Reading a nanobody's interface with a recombinase domain

The surface this nanobody covers is made of a helical stretch near the target's C-terminus, the strand leading into it and the end of an earlier helix. The target is an Erysipelotrichales protein containing a resolvase/invertase-type recombinase catalytic domain. Nothing here was measured: every structure and every outcome is a computed prediction.

Target sequence: MKQQRAWIHCRVLAESSRNLLNYQEEVLSNLADDNNLKIVGVTKSISSGKNFNSFDMQKLITHIKRHDIDIILVTSRKRISIYDDLYEEFEMLCKMHDVLIISLKDIEDIISNIFSNC

Starting nanobody: QVQLVESGGGLAQAGGSLRLSCAASGRTFSIIIMAWFRQPPGKEREFVAAGIVYDGSTYYADSVKGRFTISRDNAKNTVYLQMNSLKPEDTAVYYCAALDFSKAGGNYRFQYWGQGTQVTVSS

Predicted structure:
């Protein structure tokens, strides 16, 4: 069985929130380990989330296009972008290169939707 | 592109036990929930148990809590349902189902279903 290759992406808006980068990385690293994912890269960015111009986002995009990644792990979609339409552009790029974005917030929302209404 | 195959059904006496298995094959890396449903004779299909792949959380219908246990073997992409203290009302066709995160599309329905395995519990 081929082990899936995961990239961890972390982002906060400001230096005052730097400790949250470590929290995001820790949570996502534990998820990767628990699911036998090989962590092949980590990006930790202090940036606005309003565009993809940061060095870390460009690095991630480069690796997506090189087919070095199977899965991108984020705590929420807003780690990639605060704008829904820009997130959808990124998601389309990932789909074109067979990369799945796994957002913990999205998984939590799915679970809540399925089981809260039972 | 994902196939689910149930096994382990059969006849049991009340108070007895059975263990169901569901083997997933194909492109399974984006499966985030594996679940068991059942359809009793003449009734609608109902939820039994679910396991969340990424955090190991489990959920159970009230009617089976304490009696049934769902577990998963990540290496084999196999989920199990250990059914203890069986009752005649547990008689049903049991179905394995899987939710693929890549196909959710704002719709949180299970996309893959097995063909079912019959469980019959005699009094």

Residues are numbered sequentially along each chain, not by an antibody scheme. Mutations are always in the binder, and each mutant is built on, and compared with, the best design so far.

Q: Is Y59->E/F101->D bad news for predicted binding?

A: Yes, predicted binding suffers. The binder's Y59 in CDR2 lay against target I111 and F115, and its F101 in CDR3 against target L100, I102, D106, I107 and I110. The mutant has no reliable pose, plausibly because carboxylates are costly to bury on such greasy surfaces. The starting design stays.

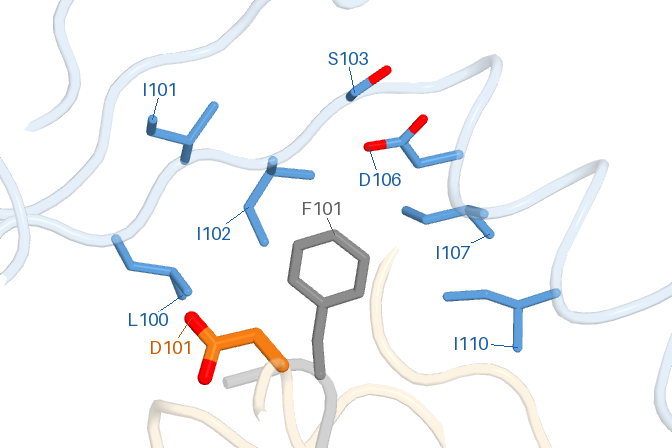
F101->D beside target L100, I102, D106, I107 and I110, with the old side chain gray, the new one orange and target residues blue. Dashes in these pictures mark polar contacts in a single prediction; the description keeps to bonds found in a majority of the models.

Q: Would I52->M/F101->E be a gain or a loss for modelled binding?

A: A large loss. The binder's I52 in CDR2 touched target I111, but the mutant cannot be placed with confidence. Glutamate, like aspartate, probably suits neither the hydrophobic site around binder position 101 nor the acidic target D106. The methionine's share is unknown.

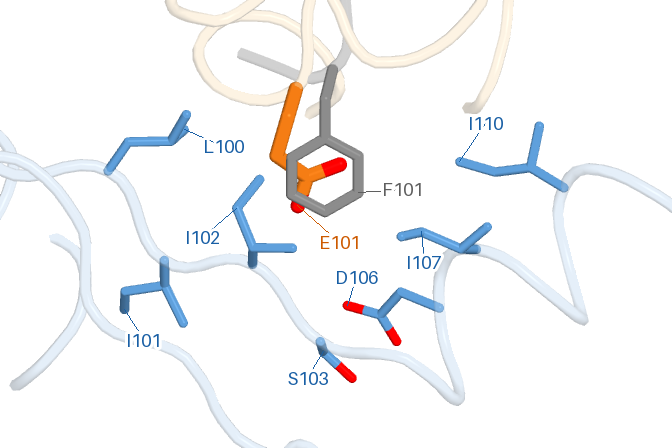
F101->E among target L100, I102, D106, I107 and I110.

Q: Consider F101->S/F110->L. Does it raise, lower or preserve predicted binding?

A: It lowers it sharply, leaving no dependable pose. The binder's F110 in CDR3 only grazed target I114, so the well-packed F101 is the likelier cause. Serine is uncharged, which suggests that losing the ring is trouble enough.

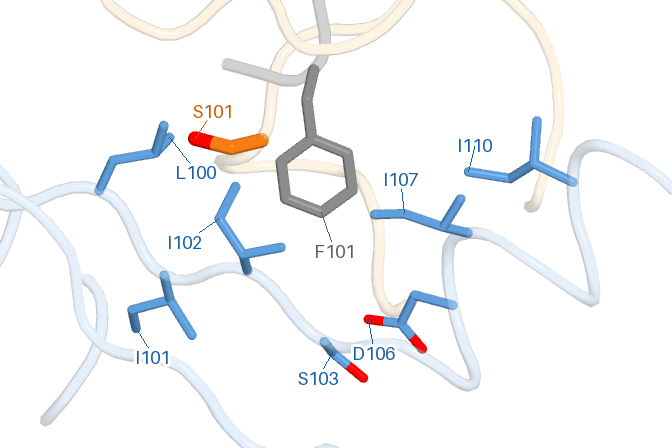
F101->S with target L100, I102, D106, I107 and I110.

Q: If V53->R/D55->R were made, would predicted binding suffer?

A: No, it would improve. In CDR2, the binder's D55 had no lasting contact, whereas R55 leans on target E108 and forms a salt bridge with it. R53 just brushes target N35, as valine did. The charge pairing is the likely benefit, though it is not tested alone. Both mutations are kept.

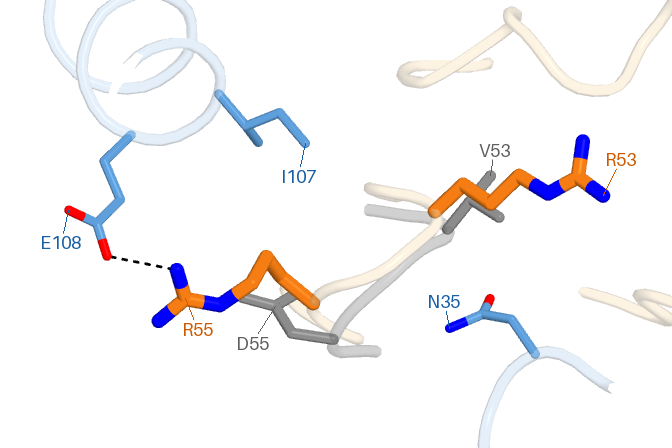
D55->R and V53->R near target N35, I107 and E108.

Q: Is Y54->F/Y59->W bad news for modelled binding?

A: Yes, it suffers badly. In CDR2, the binder's Y54 rested on target L31, N35, I102 and I107, and its Y59 on target I111 and F115. No trustworthy pose remains. Tryptophan may be too bulky here, but this pair cannot separate that from the loss of the Y54 hydroxyl.

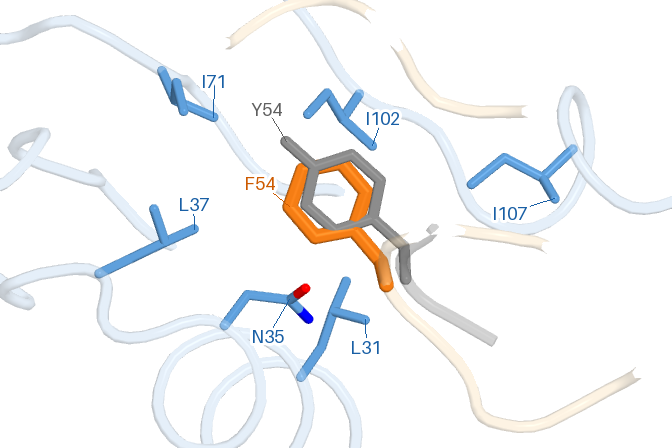
Y54->F beside target L31, N35, I102 and I107.

Q: Would I33->W/A50->L/S102->N/Y108->F be a gain or a loss for predicted binding?

A: A large loss, with the pose left uncertain. The binder's I33 in CDR1 and A50 in CDR2 both sat by target F115, so enlarging them together may crowd it. In CDR3, S102 skimmed target L100, and Y108 covered target I110, N113 and I114. No single mutation can be blamed.

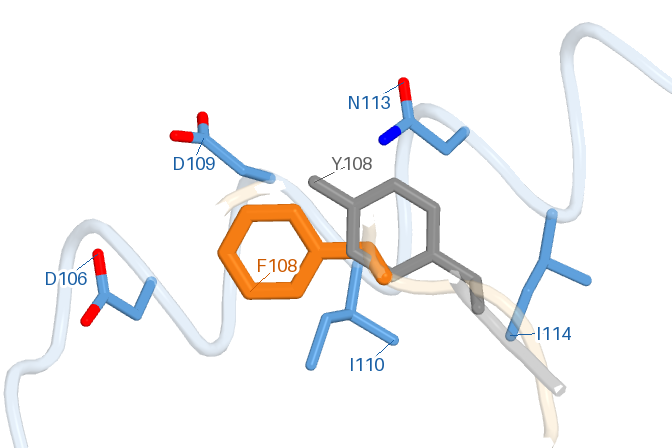
Y108->F near target I110, N113 and I114.

Q: Consider Y54->F/A104->E. Does it raise, lower or preserve predicted binding?

A: It roughly preserves it. The binder's F54 still meets target L31, N35 and I102, trades I107 for L37, and makes a backbone hydrogen bond to N35. E104 in CDR3 gives up alanine's faint touch on target I110. Phenylalanine seems tolerable at 54, which points to Y59->W in the earlier pair. Neither mutation is kept.

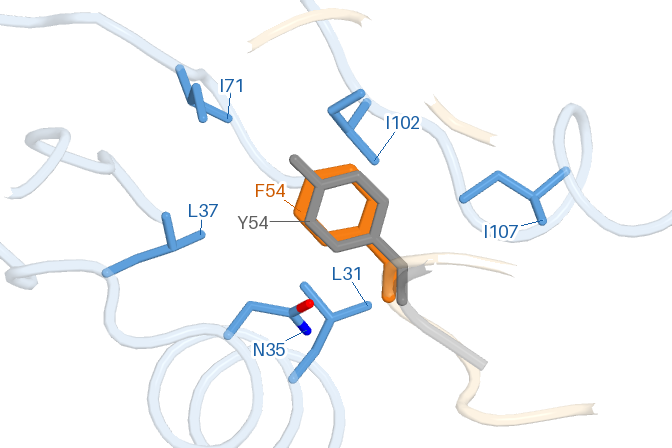
Y54->F with target L31, N35, L37, I102 and I107.

Q: If S30->T/I33->L were made, would modelled binding suffer?

A: Yes, it would. In CDR1, the binder's T30 sits more firmly on target L100 than serine did. L33 keeps a light touch on target I114 but loses isoleucine's equally light ones on I110 and F115. These small shifts do not clearly explain the drop.

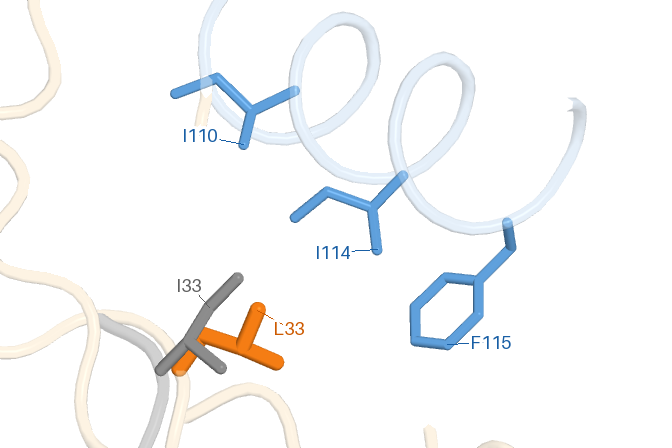
I33->L near target I110, I114 and F115.

Q: Is I52->V/F101->Y bad news for predicted binding?

A: No, good news: it rises. The binder's V52 holds target I111 as isoleucine did. Y101 keeps the ring on target D106, I107 and I110, reaches L100 and I102, and adds hydrogen bonds to D106 and the S103 backbone. Tyrosine appears to suit a greasy site with polar partners at its edge. Both mutations carry forward.

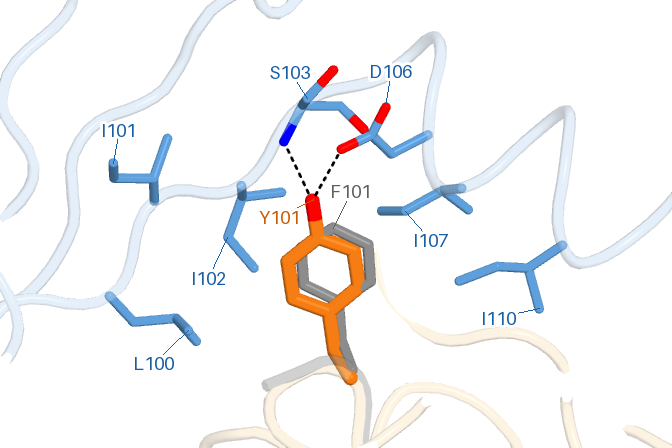
F101->Y among target L100, I102, S103, D106, I107 and I110.

Q: Would R27->L/A50->R be a gain or a loss for computed binding?

A: A loss. In CDR1, binder position 27 merely swaps a glancing contact with target D98 for one with M1. R50 still touches target F115, but despite some new contacts nearby, binder Y59, Y101 and Y108 lose target I111, L100 and I114 respectively. A long, charged side chain at 50 may unsettle the surrounding packing.

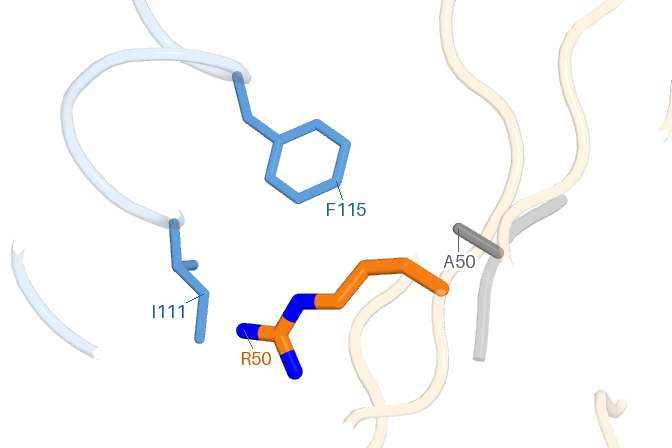
A50->R beside target I111 and F115.

Q: Consider I32->F/L99->Q. Does it raise, lower or preserve predicted binding?

A: It raises it. In CDR1, the binder's I32 reached only target I107, while F32 also spans N35 and I102, probably filling the space better. Q99 in CDR3 grazes target I110 and I114 as leucine did. Binder R53 gains a backbone hydrogen bond to target N35, and the gain comes even though R55 loses its salt bridge. Both mutations stay.

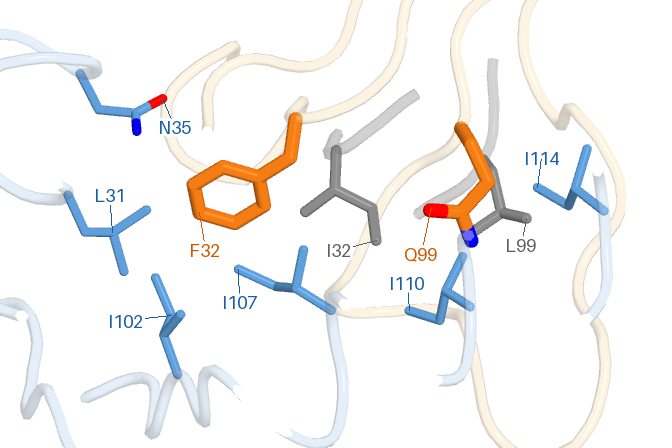
I32->F and L99->Q with target L31, N35, I102, I107, I110 and I114.

Q: If I33->L/G56->D/S102->A/N107->D were made, would predicted binding suffer?

A: No, it would improve, though the mutated residues' own contacts do not show why. The binder's L33 keeps target F115, A102 still skims target L100, and neither D56 nor D107 makes steady contact. Elsewhere, the backbones of binder F29 and I31 take over from R53 in hydrogen bonding to target N35, and F32 adds target L31, so CDR1 may be better seated. All four are kept, including the I33->L that was part of an earlier loss.

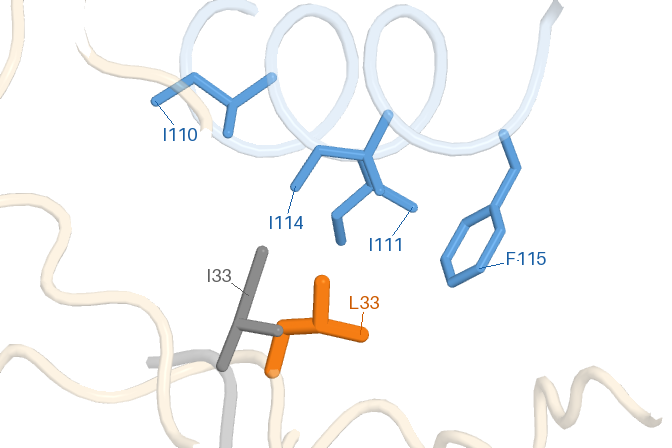
I33->L near target I110, I111, I114 and F115.

Q: Is G26->N/T28->D/I31->Y/R55->Q bad news for modelled binding?

A: Yes, it falls steeply, and no convincing pose emerges. The binder's G26 and T28 were marginal contacts for target M1 and N35, but the I31 backbone bonded to N35, and R55 had regained its salt bridge with target E108. Glutamine cannot supply that charge, and the other mutations may reshape CDR1.

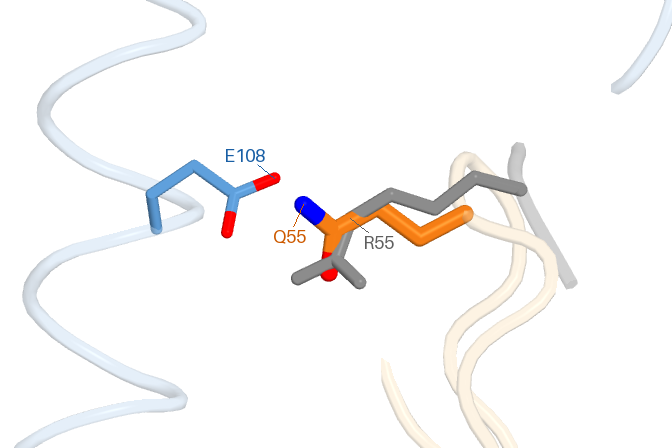
R55->Q beside target E108, with the mutant laid onto the earlier design's pose.

Q: Would L33->Y/Q99->R be a gain or a loss for predicted binding?

A: A large loss. The binder's L33 lay on target F115, and its Q99 had settled against target I110 and I114. The mutant finds no secure placement. As with tryptophan, a large ring at 33 may not fit, and arginine brings charge to a hydrophobic face.

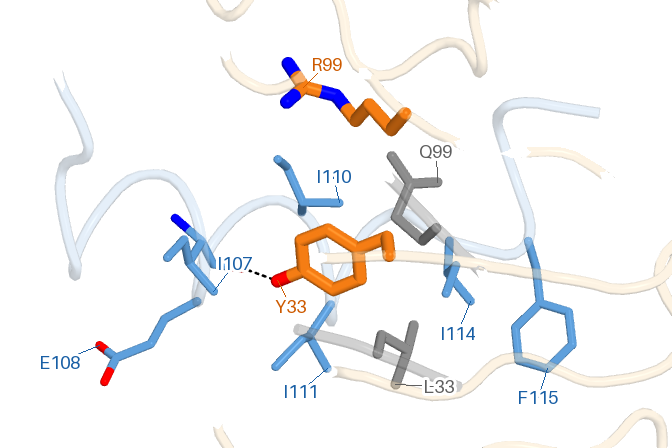
L33->Y and Q99->R near target I110, I111, I114 and F115.

Q: Consider F29->Q/F32->E/Y54->F/Y108->F. Does it raise, lower or preserve computed binding?

A: It lowers it greatly, and the pose is unresolved. The binder's F29 covered target Q4 and I71, and its F32 covered target L31, N35, I102 and I107, so polar replacements probably strip away important packing. Both tyrosines also lose their hydroxyls, at a stage when binder Y54 hydrogen bonds to target E108.

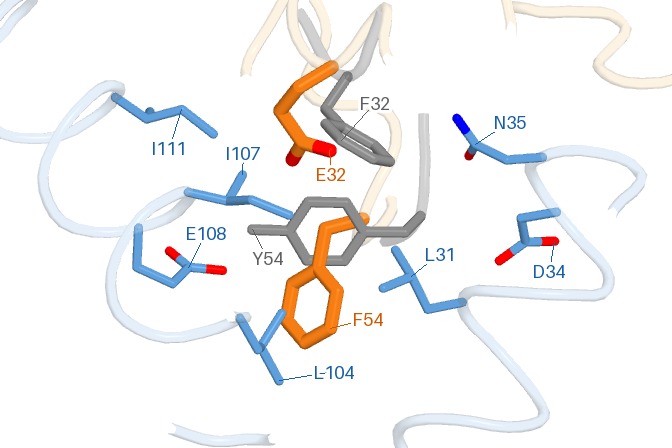
Y54->F and F32->E near target L31, N35, L104, I107 and E108, with the mutant laid onto the earlier design's pose.

Q: If R55->Y/Y108->I were made, would predicted binding suffer?

A: Yes, severely. The binder's Y55 replaces the salt bridge with a hydrogen bond to target E108 and packing on L104, I107 and E108. Its I108, however, loses tyrosine's hold on target I110, N113 and I114. The pose shifts, and the CDR1 backbone bonds to target N35 break. The new contacts apparently cannot make up for these losses.

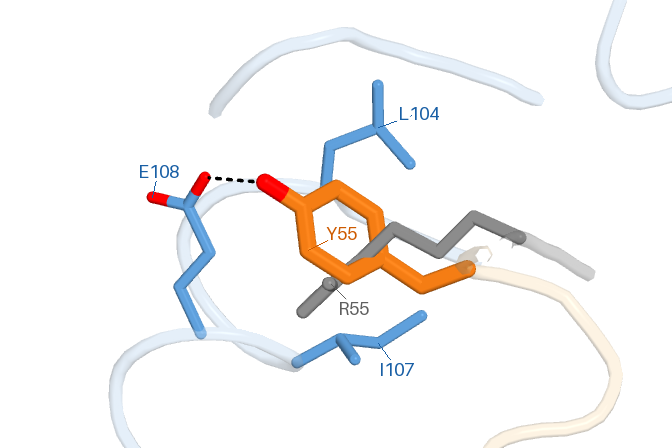
R55->Y with target L104, I107 and E108, with the old binder laid onto the new pose.

The best design overall carries I32->F/I33->L/I52->V/V53->R/D55->R/G56->D/L99->Q/F101->Y/S102->A/N107->D. It is predicted to bind far better than the start, with a confidently modelled interface.

Final nanobody: QVQLVESGGGLAQAGGSLRLSCAASGRTFSIFLMAWFRQPPGKEREFVAAGVRYRDSTYYADSVKGRFTISRDNAKNTVYLQMNSLKPEDTAVYYCAAQDYAKAGGDYRFQYWGQGTQVTVSS

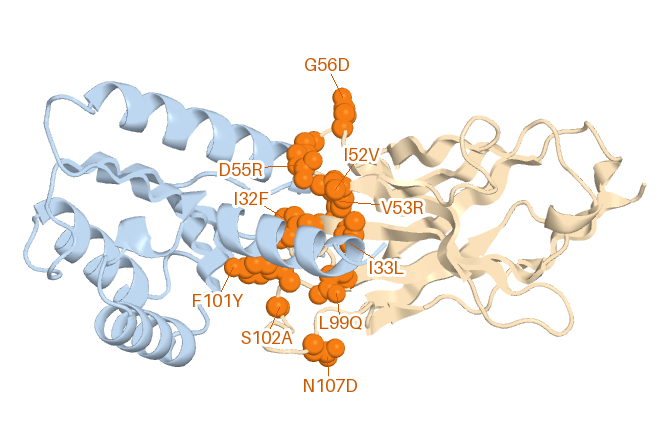
The final complex, with the target pale blue, the binder pale orange and side chains that differ from the start as orange spheres.

The predictions favor aromatic cover for this target's hydrophobic face, with polar partners at the rim. They favor tyrosine at binder 101, packing on target I102, I107 and I110 and hydrogen bonding to the adjoining strand. They also favor phenylalanine at binder 29 and 32, a ring at 54 by target L31, and tyrosines at 59 and 108 along target I110 to F115. At the edges, the preferred arrangement has binder R55 facing target E108 and the CDR1 backbone bonded to target N35.

Around target I111 and F115, modest side chains at binder 33, 50 and 52 fare best. Avoid bulky residues at 33 and 50, arginine at 99, and acidic or small polar replacements for the interface rings. Because the mutations came in groups, each of these preferences remains an inference.